# Edits to a helical minibinder against holo-[acyl-carrier-protein] synthase

The starting design was a 64-residue minibinder, two helices joined by a loop, set against holo-[acyl-carrier-protein] synthase. Every structure and binding outcome described here was computed, and none was measured.

Target sequence: MILGIGTDLIEIARIARSVERYGESFLHRVYTEEEIAYCQRKKKNAAESFAARFAAKEAGAKALGTGISRGVALTEFAVTREPSGRPVLQFHGRAAEIAKAMGIARVSLSLTHTKEMAMAVVIVEGE

Starting design: SALRERRRRQAIADLMVEFWNDFFDGVDKSDESFDELMEKLMAEIDAKVDAIMAAIDASGGDDQ

Structure prediction before any mutation:
């Protein structure tokens, strides 16, 4: 049973400019250490990878119906990868508590981008 | 009160879209440090949420 859906679209350049101006302060406020390491290994494609993960976090928050404020930090929505290379979204901390209270049993994530935009879709399902 | 809590969550969600748009705009236009910009924007969201909830409470007097 679908309990929520969230979508988000973000300009890759907005992420790139934030990284250029604020560097580690911005990155650590938004991303986990593992996400930062993964995206930075992409070298010149790092901004695309950061933007996709930003979109995933926003889409995840929208799917929970809570937004990213007042104790639900963006680092609580973490994009990891399965051995196949498929990206997955995990909830931690307060986001995980909200998901459990909603009865979420499964989280689906899809990422895509163009040269200019990154997009994410998140679907959360109960049993 | 379940209705009030749902209204609060929706208000926060709506305002957080504006929060990140304002943050990204501030990256180019503000001379504030990262921490200063973040604190300012979070305080603005908190104030707006409080005002929205106060207006709801004053108009409806919904259950506690």
């Amino acid at each position: 049973m679908i309990l929520g859906i969230g979508t988000d679209l973000i300009e890759i350049a907005r992420i790139a400019r934030s990284v250029e101006r604020y560097g580690e302060s911005f990155l650590h406020r938004v991303y986990t250490e593992e996400e930062i390491a993964y995206c930075q290994r992409k070298k010149k494609n790092a901004a695309e990878s950061f933007a996709a993960r930003f979109a995933a976090k926003e889409a995840g928050a929208k799917a929970l119906g809570t937004g990213i404020s007042r104790g639900v930090a963006l680092t609580e929505f973490a994009v990891t990868r399965e051995p196949s290379g498929r990206p997955v979204l995990q909830f931690h901390g307060r986001a995980a508590e909200i998901a459990k209270a909603m009865g979420i049993a499964r989280v689906s994530l899809s990422l895509t981008h163009t040269k200019e935009m990154a997009m994410a879709v998140v679907i959360v399902e109960g049993e | 009160s379940a209705l009030r809590e749902r209204r609060r969550r929706q208000a926060i969600a709506d305002l957080m879209v504006e929060f990140w748009n304002d943050f990204f705009d501030g990256v180019d236009k503000s001379d504030e440090s990262f921490d200063e910009l973040m604190e300012k924007l979070m305080a603005e969201i908190d104030a707006k949420v409080d005002a929205i909830m106060a207006a709801i409470d004053a108009s409806g007097g919904d259950d506690q």

Helix 1 supplied most of the interface. Its Trp20, Phe23 and Phe24 lay against a largely hydrophobic surface that included target Ile10, Ile15, Tyr22, Phe26 and Phe54, while its Asp25 and Asp28 paired with target Arg14 and Arg17. The loop hydrogen-bonded to the target through its backbone, and helix 2 contributed Phe34, Met38 and Asp46. Each mutant was made from the best design so far, called the template.

## R8E

Binder Arg8, in helix 1, lay near the like charge of target Arg70. For the binder carrying R8E, the predicted association was strongly disfavored relative to the template. No reliable pose emerged. Reversing the charge might have been expected to relieve repulsion, so the contacts did not explain the loss.

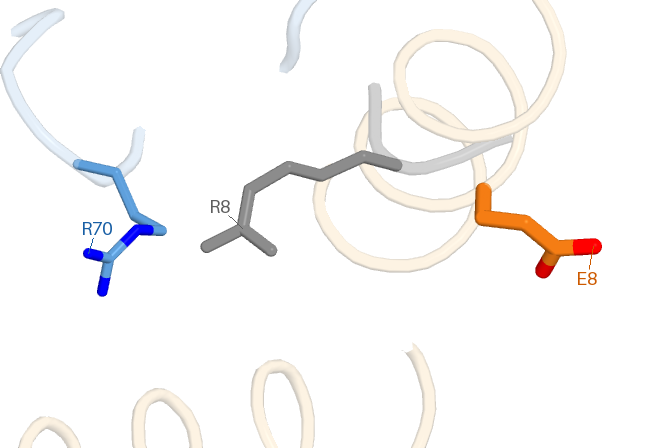
R8E laid onto the template's pose near target Arg70, with the old side chain gray, the new one orange and target residues blue. These views use one predicted model apiece and draw its polar contacts as dashes; some don't hold up in repeat predictions, and the text doesn't count them.

## V17D

Binder Val17, in helix 1, only grazed target Lys62. V17D rendered the binder more potent in predicted binding and was carried forward. Asp17 formed a salt bridge with Lys62, which probably outweighed its proximity to the like charge of target Asp8.

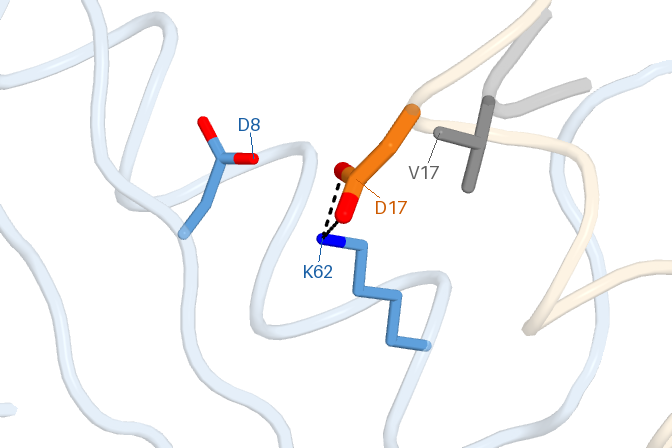
V17D with target Asp8 and Lys62.

## I45Y

Binder Ile45, in helix 2, had no lasting contact with the target. With I45Y in place, the binder was predicted to bind far more loosely, and the template was kept. The mutant had no dependable pose, perhaps because the long phenolic side chain could not be accommodated.

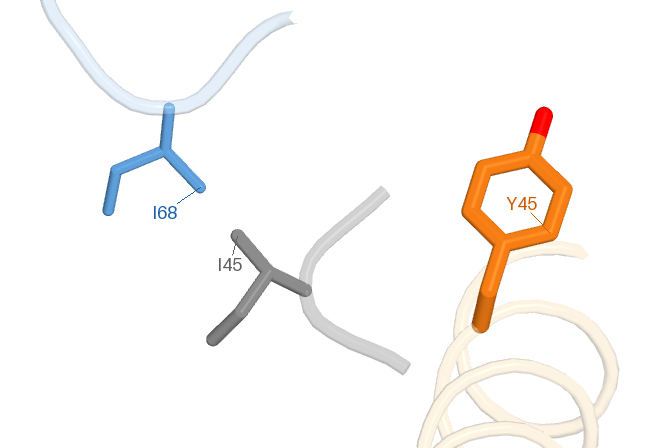
I45Y laid onto the template's pose near target Ile68.

## I45H

The same Ile45, without a steady target partner, was next replaced by histidine. Predicted binding of the I45H mutant was stronger, and V17D+I45H became the template. His45 hydrogen-bonded to the backbone of target Ile68, suggesting that a smaller polar ring fitted where tyrosine had not. Elsewhere, binder Met16 and Trp20 gained packing against target Gly67 and Ile68, respectively, while binder Met42 lost contact with target Arg70.

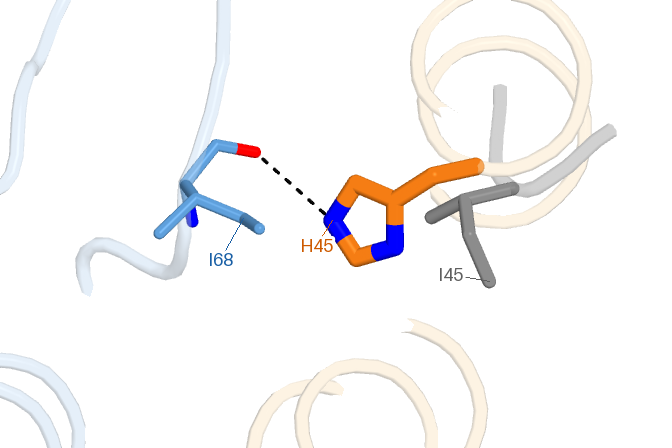
I45H with target Ile68.

## F23Y

Binder Phe23, in helix 1, rested against target Tyr22 and Phe26. For the binder carrying F23Y, the computed association was heavily disfavored, and the edit was dropped. No convincing complex was obtained. The added hydroxyl may have been crowded, or stripped of water without compensation, among the aromatic rings.

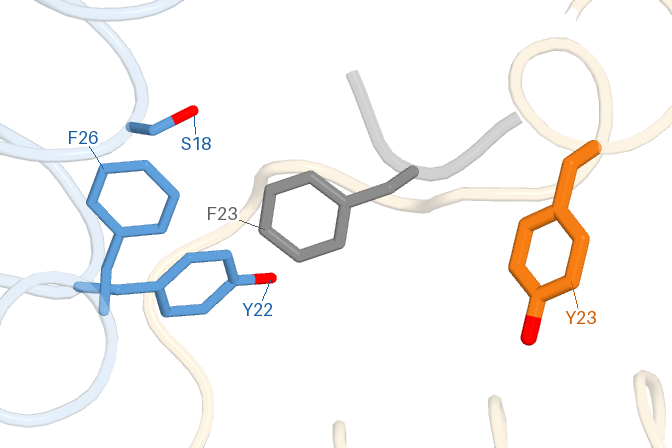
F23Y superimposed on the template's pose, with target Ser18, Tyr22 and Phe26.

## D28L

Binder Asp28, at the end of helix 1, lay against target Arg17 and formed a salt bridge with it. D28L was predicted to render the binder far less potent than the template. Its placement became uncertain, plausibly because leucine could offer the arginine no opposite charge.

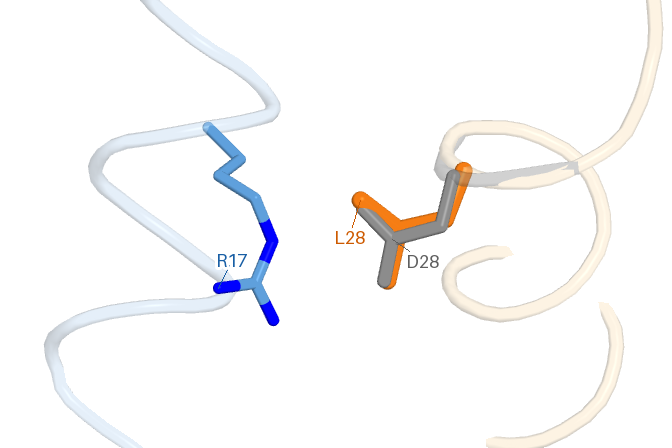
D28L laid onto the template's pose beside target Arg17.

## F34Y

Binder Phe34, in helix 2, nestled among target Tyr22, Ser25, Phe26 and Arg29. Once F34Y was introduced, the modelled binder bound much more loosely than the template and had no well-defined pose. As at binder position 23, a site suited to phenylalanine apparently had little tolerance for a hydroxyl at the ring's tip.

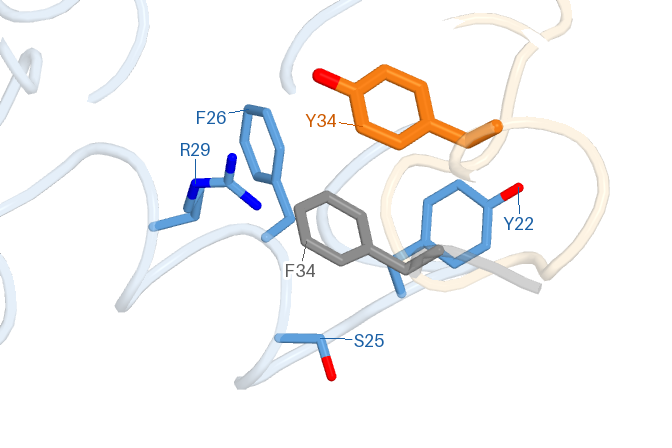
F34Y overlaid on the template's pose, with target Tyr22, Ser25, Phe26 and Arg29.

## M42H

Binder Met42, in helix 2, touched target Ser69. Computed binding of the M42H mutant was far weaker than that of the template, with no trustworthy pose. A rigid, polar ring may have been a poor substitute for a flexible, nonpolar chain.

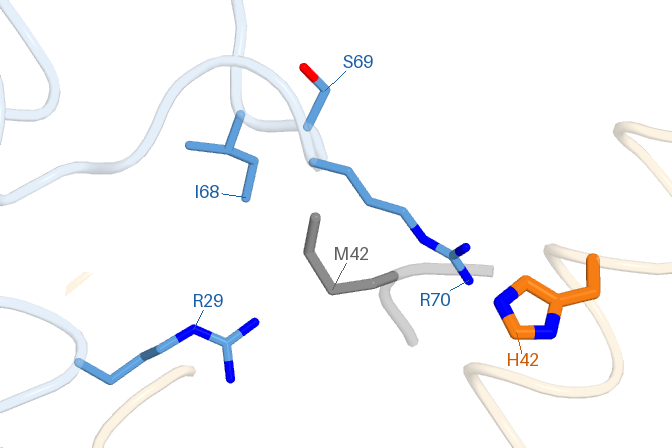
M42H laid onto the template's pose, with target Arg29, Ile68, Ser69 and Arg70.

## R8F

In the current template, binder Arg8 made no persistent target contact. For the binder carrying R8F, the predicted association was strongly disfavored, and arginine stayed. The mutant could not be placed reliably. As with glutamate, no lost contact accounted for the result.

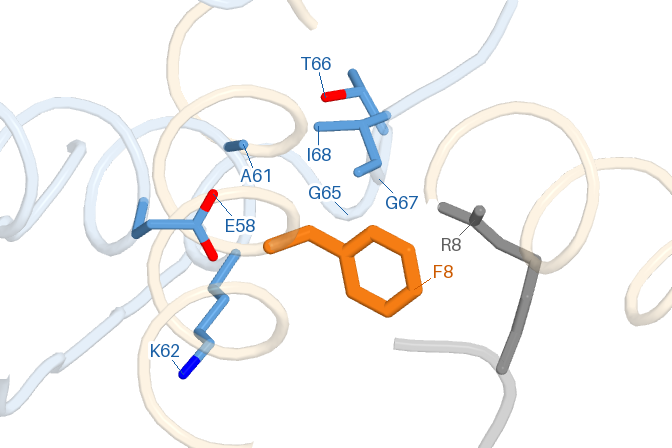
R8F overlaid on the template's pose, with target residues including Lys62, Gly65 and Thr66.

## R9N

Binder Arg9, in helix 1, leaned on Gly65 in a target loop. R9N rendered the binder much less potent than the template in the prediction, and no clear pose remained. Asparagine was possibly too short to reach that loop, and it is also less favorable in a helix.

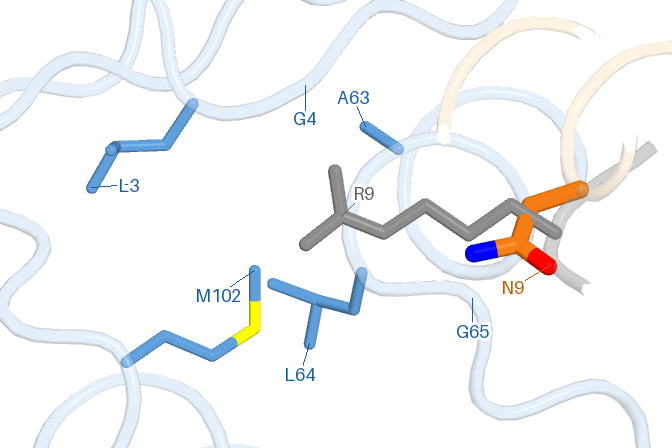
R9N laid onto the template's pose, with target residues including Ala63, Leu64 and Gly65.

## S33N

Ser33, in the binder's loop, just brushed target Tyr22. With S33N in place, the binder was expected to bind far more loosely, so serine was retained. No dependable complex emerged. So faint a contact did not explain the loss, although serine may have helped shape the turn into helix 2.

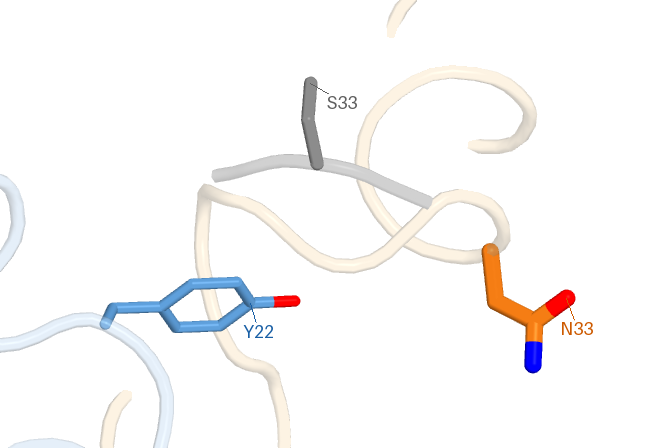
S33N superimposed on the template's pose near target Tyr22.

## R8K

R8K kept the positive charge of binder Arg8, which still lacked a steady target partner. Predicted binding of this mutant was far weaker than that of the template, again without a reliable pose. Acidic, aromatic and basic replacements had all fared poorly, suggesting a need for arginine itself that the contacts left unexplained.

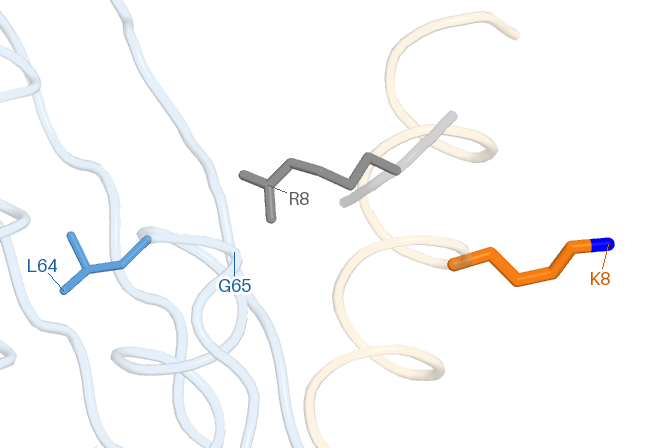
R8K laid onto the template's pose, with target Leu64 and Gly65.

## I12Y

Binder Ile12, in helix 1, lay against target Thr66 in the template. For the binder carrying I12Y, the predicted association was strongly favored, and I12Y+V17D+I45H became the template. Tyr12 kept the Thr66 contact and also reached target Ser69 and Arg70, so its broad ring probably covered this loop better.

Binder Arg9 gained a hydrogen bond to the backbone of target Leu64, and binder Trp20 traded contact with target Ile68 for Val30. Binder Asp28 no longer packed against target Arg17, though their salt bridge remained.

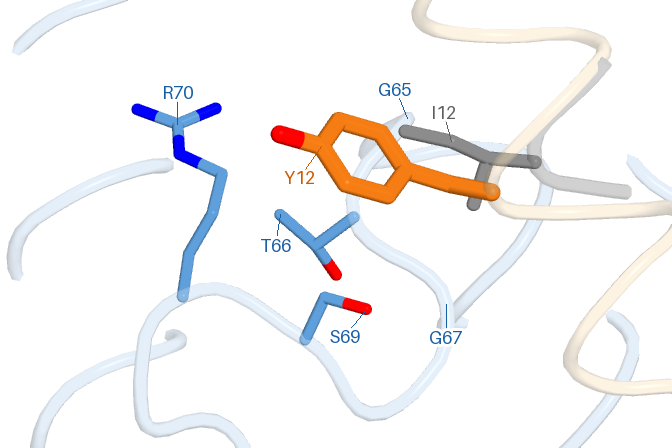
I12Y with target Gly65, Thr66, Gly67, Ser69 and Arg70.

## E32L

Glu32, in the binder's loop, hydrogen-bonded through its backbone to target Arg21 and Tyr22. E32L left the binder about equally potent in predicted binding, and the template was kept. Leu32 made the same bonds, presumably because they required no particular side chain.

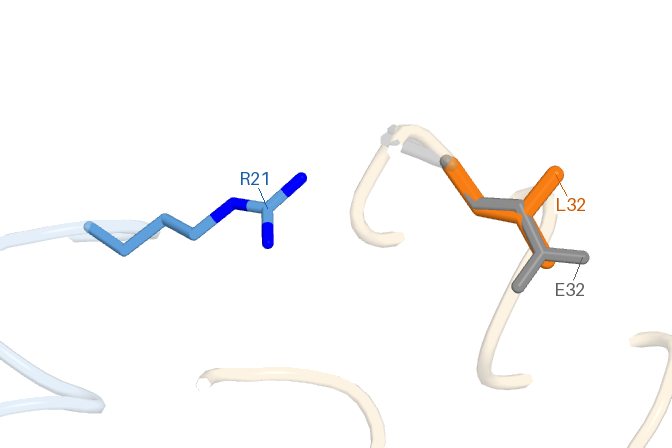
E32L with target Arg21.

## F34S

F34S removed the binder ring that sat among target Tyr22, Ser25, Phe26 and Arg29. With this edit, the binder was predicted to bind more loosely, and phenylalanine stayed. Ser34 touched only Tyr22. Binder Gly26 lost its backbone hydrogen bond to target Arg21, and binder Leu37 its contact with Tyr22. A new salt bridge from binder Asp35 to Arg29 apparently could not make up for the vacated site.

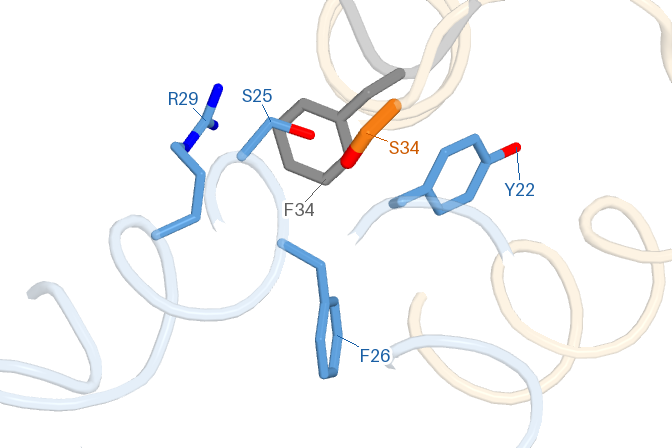
F34S with target Tyr22, Ser25, Phe26 and Arg29.

## E32R

E32R reversed the charge of binder Glu32, whose backbone engaged target Arg21 and Tyr22. Computed binding of this mutant was on par with that of the template, which was retained. Both backbone bonds persisted, although the one from binder Gly26 to Arg21 was lost. Position 32 thus seemed to act mainly through its backbone.

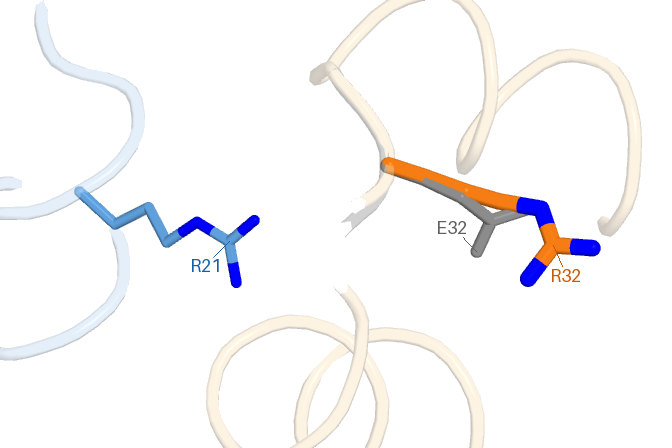
E32R with target Arg21.

## The resulting design

The best design was I12Y+V17D+I45H. It had a confidently modelled interface and was predicted to bind far better than the start.

Final sequence: SALRERRRRQAYADLMDEFWNDFFDGVDKSDESFDELMEKLMAEHDAKVDAIMAAIDASGGDDQ

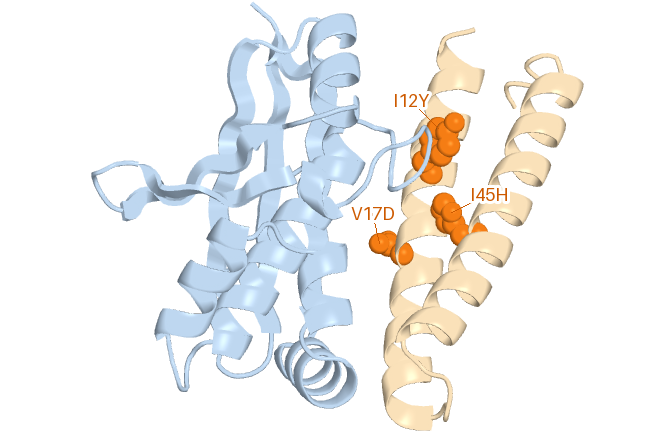
The whole final complex, with the target pale blue, the binder pale orange and the side chains of I12Y+V17D+I45H as orange spheres.

## What this target wants from a binder

The predictions favored an aromatic core of binder Trp20, Phe23, Phe24 and Phe34 against the target's hydrophobic surface, although Trp20 and Phe24 were never varied. Around it they favored acidic side chains facing basic ones: binder Asp17 with target Lys62 and binder Asp28 with target Arg17, alongside the untested pairing of binder Asp25 with target Arg14.

Along the target stretch from Ala63 to Arg70, the preferred binder residues were a long arginine at 9 that reached the backbone, a broad tyrosine at 12, a flexible methionine at 42 and a compact histidine at 45. Binder position 32, which bonded through its backbone, accepted acidic, nonpolar and basic side chains alike.

The predictions disfavored tyrosine at binder positions 23, 34 and 45, serine at 34, leucine at 28, histidine at 42 and asparagine at 9. They also opposed every replacement tried for binder Arg8 and Ser33, so sparse contact with the target was no assurance that a residue could be changed.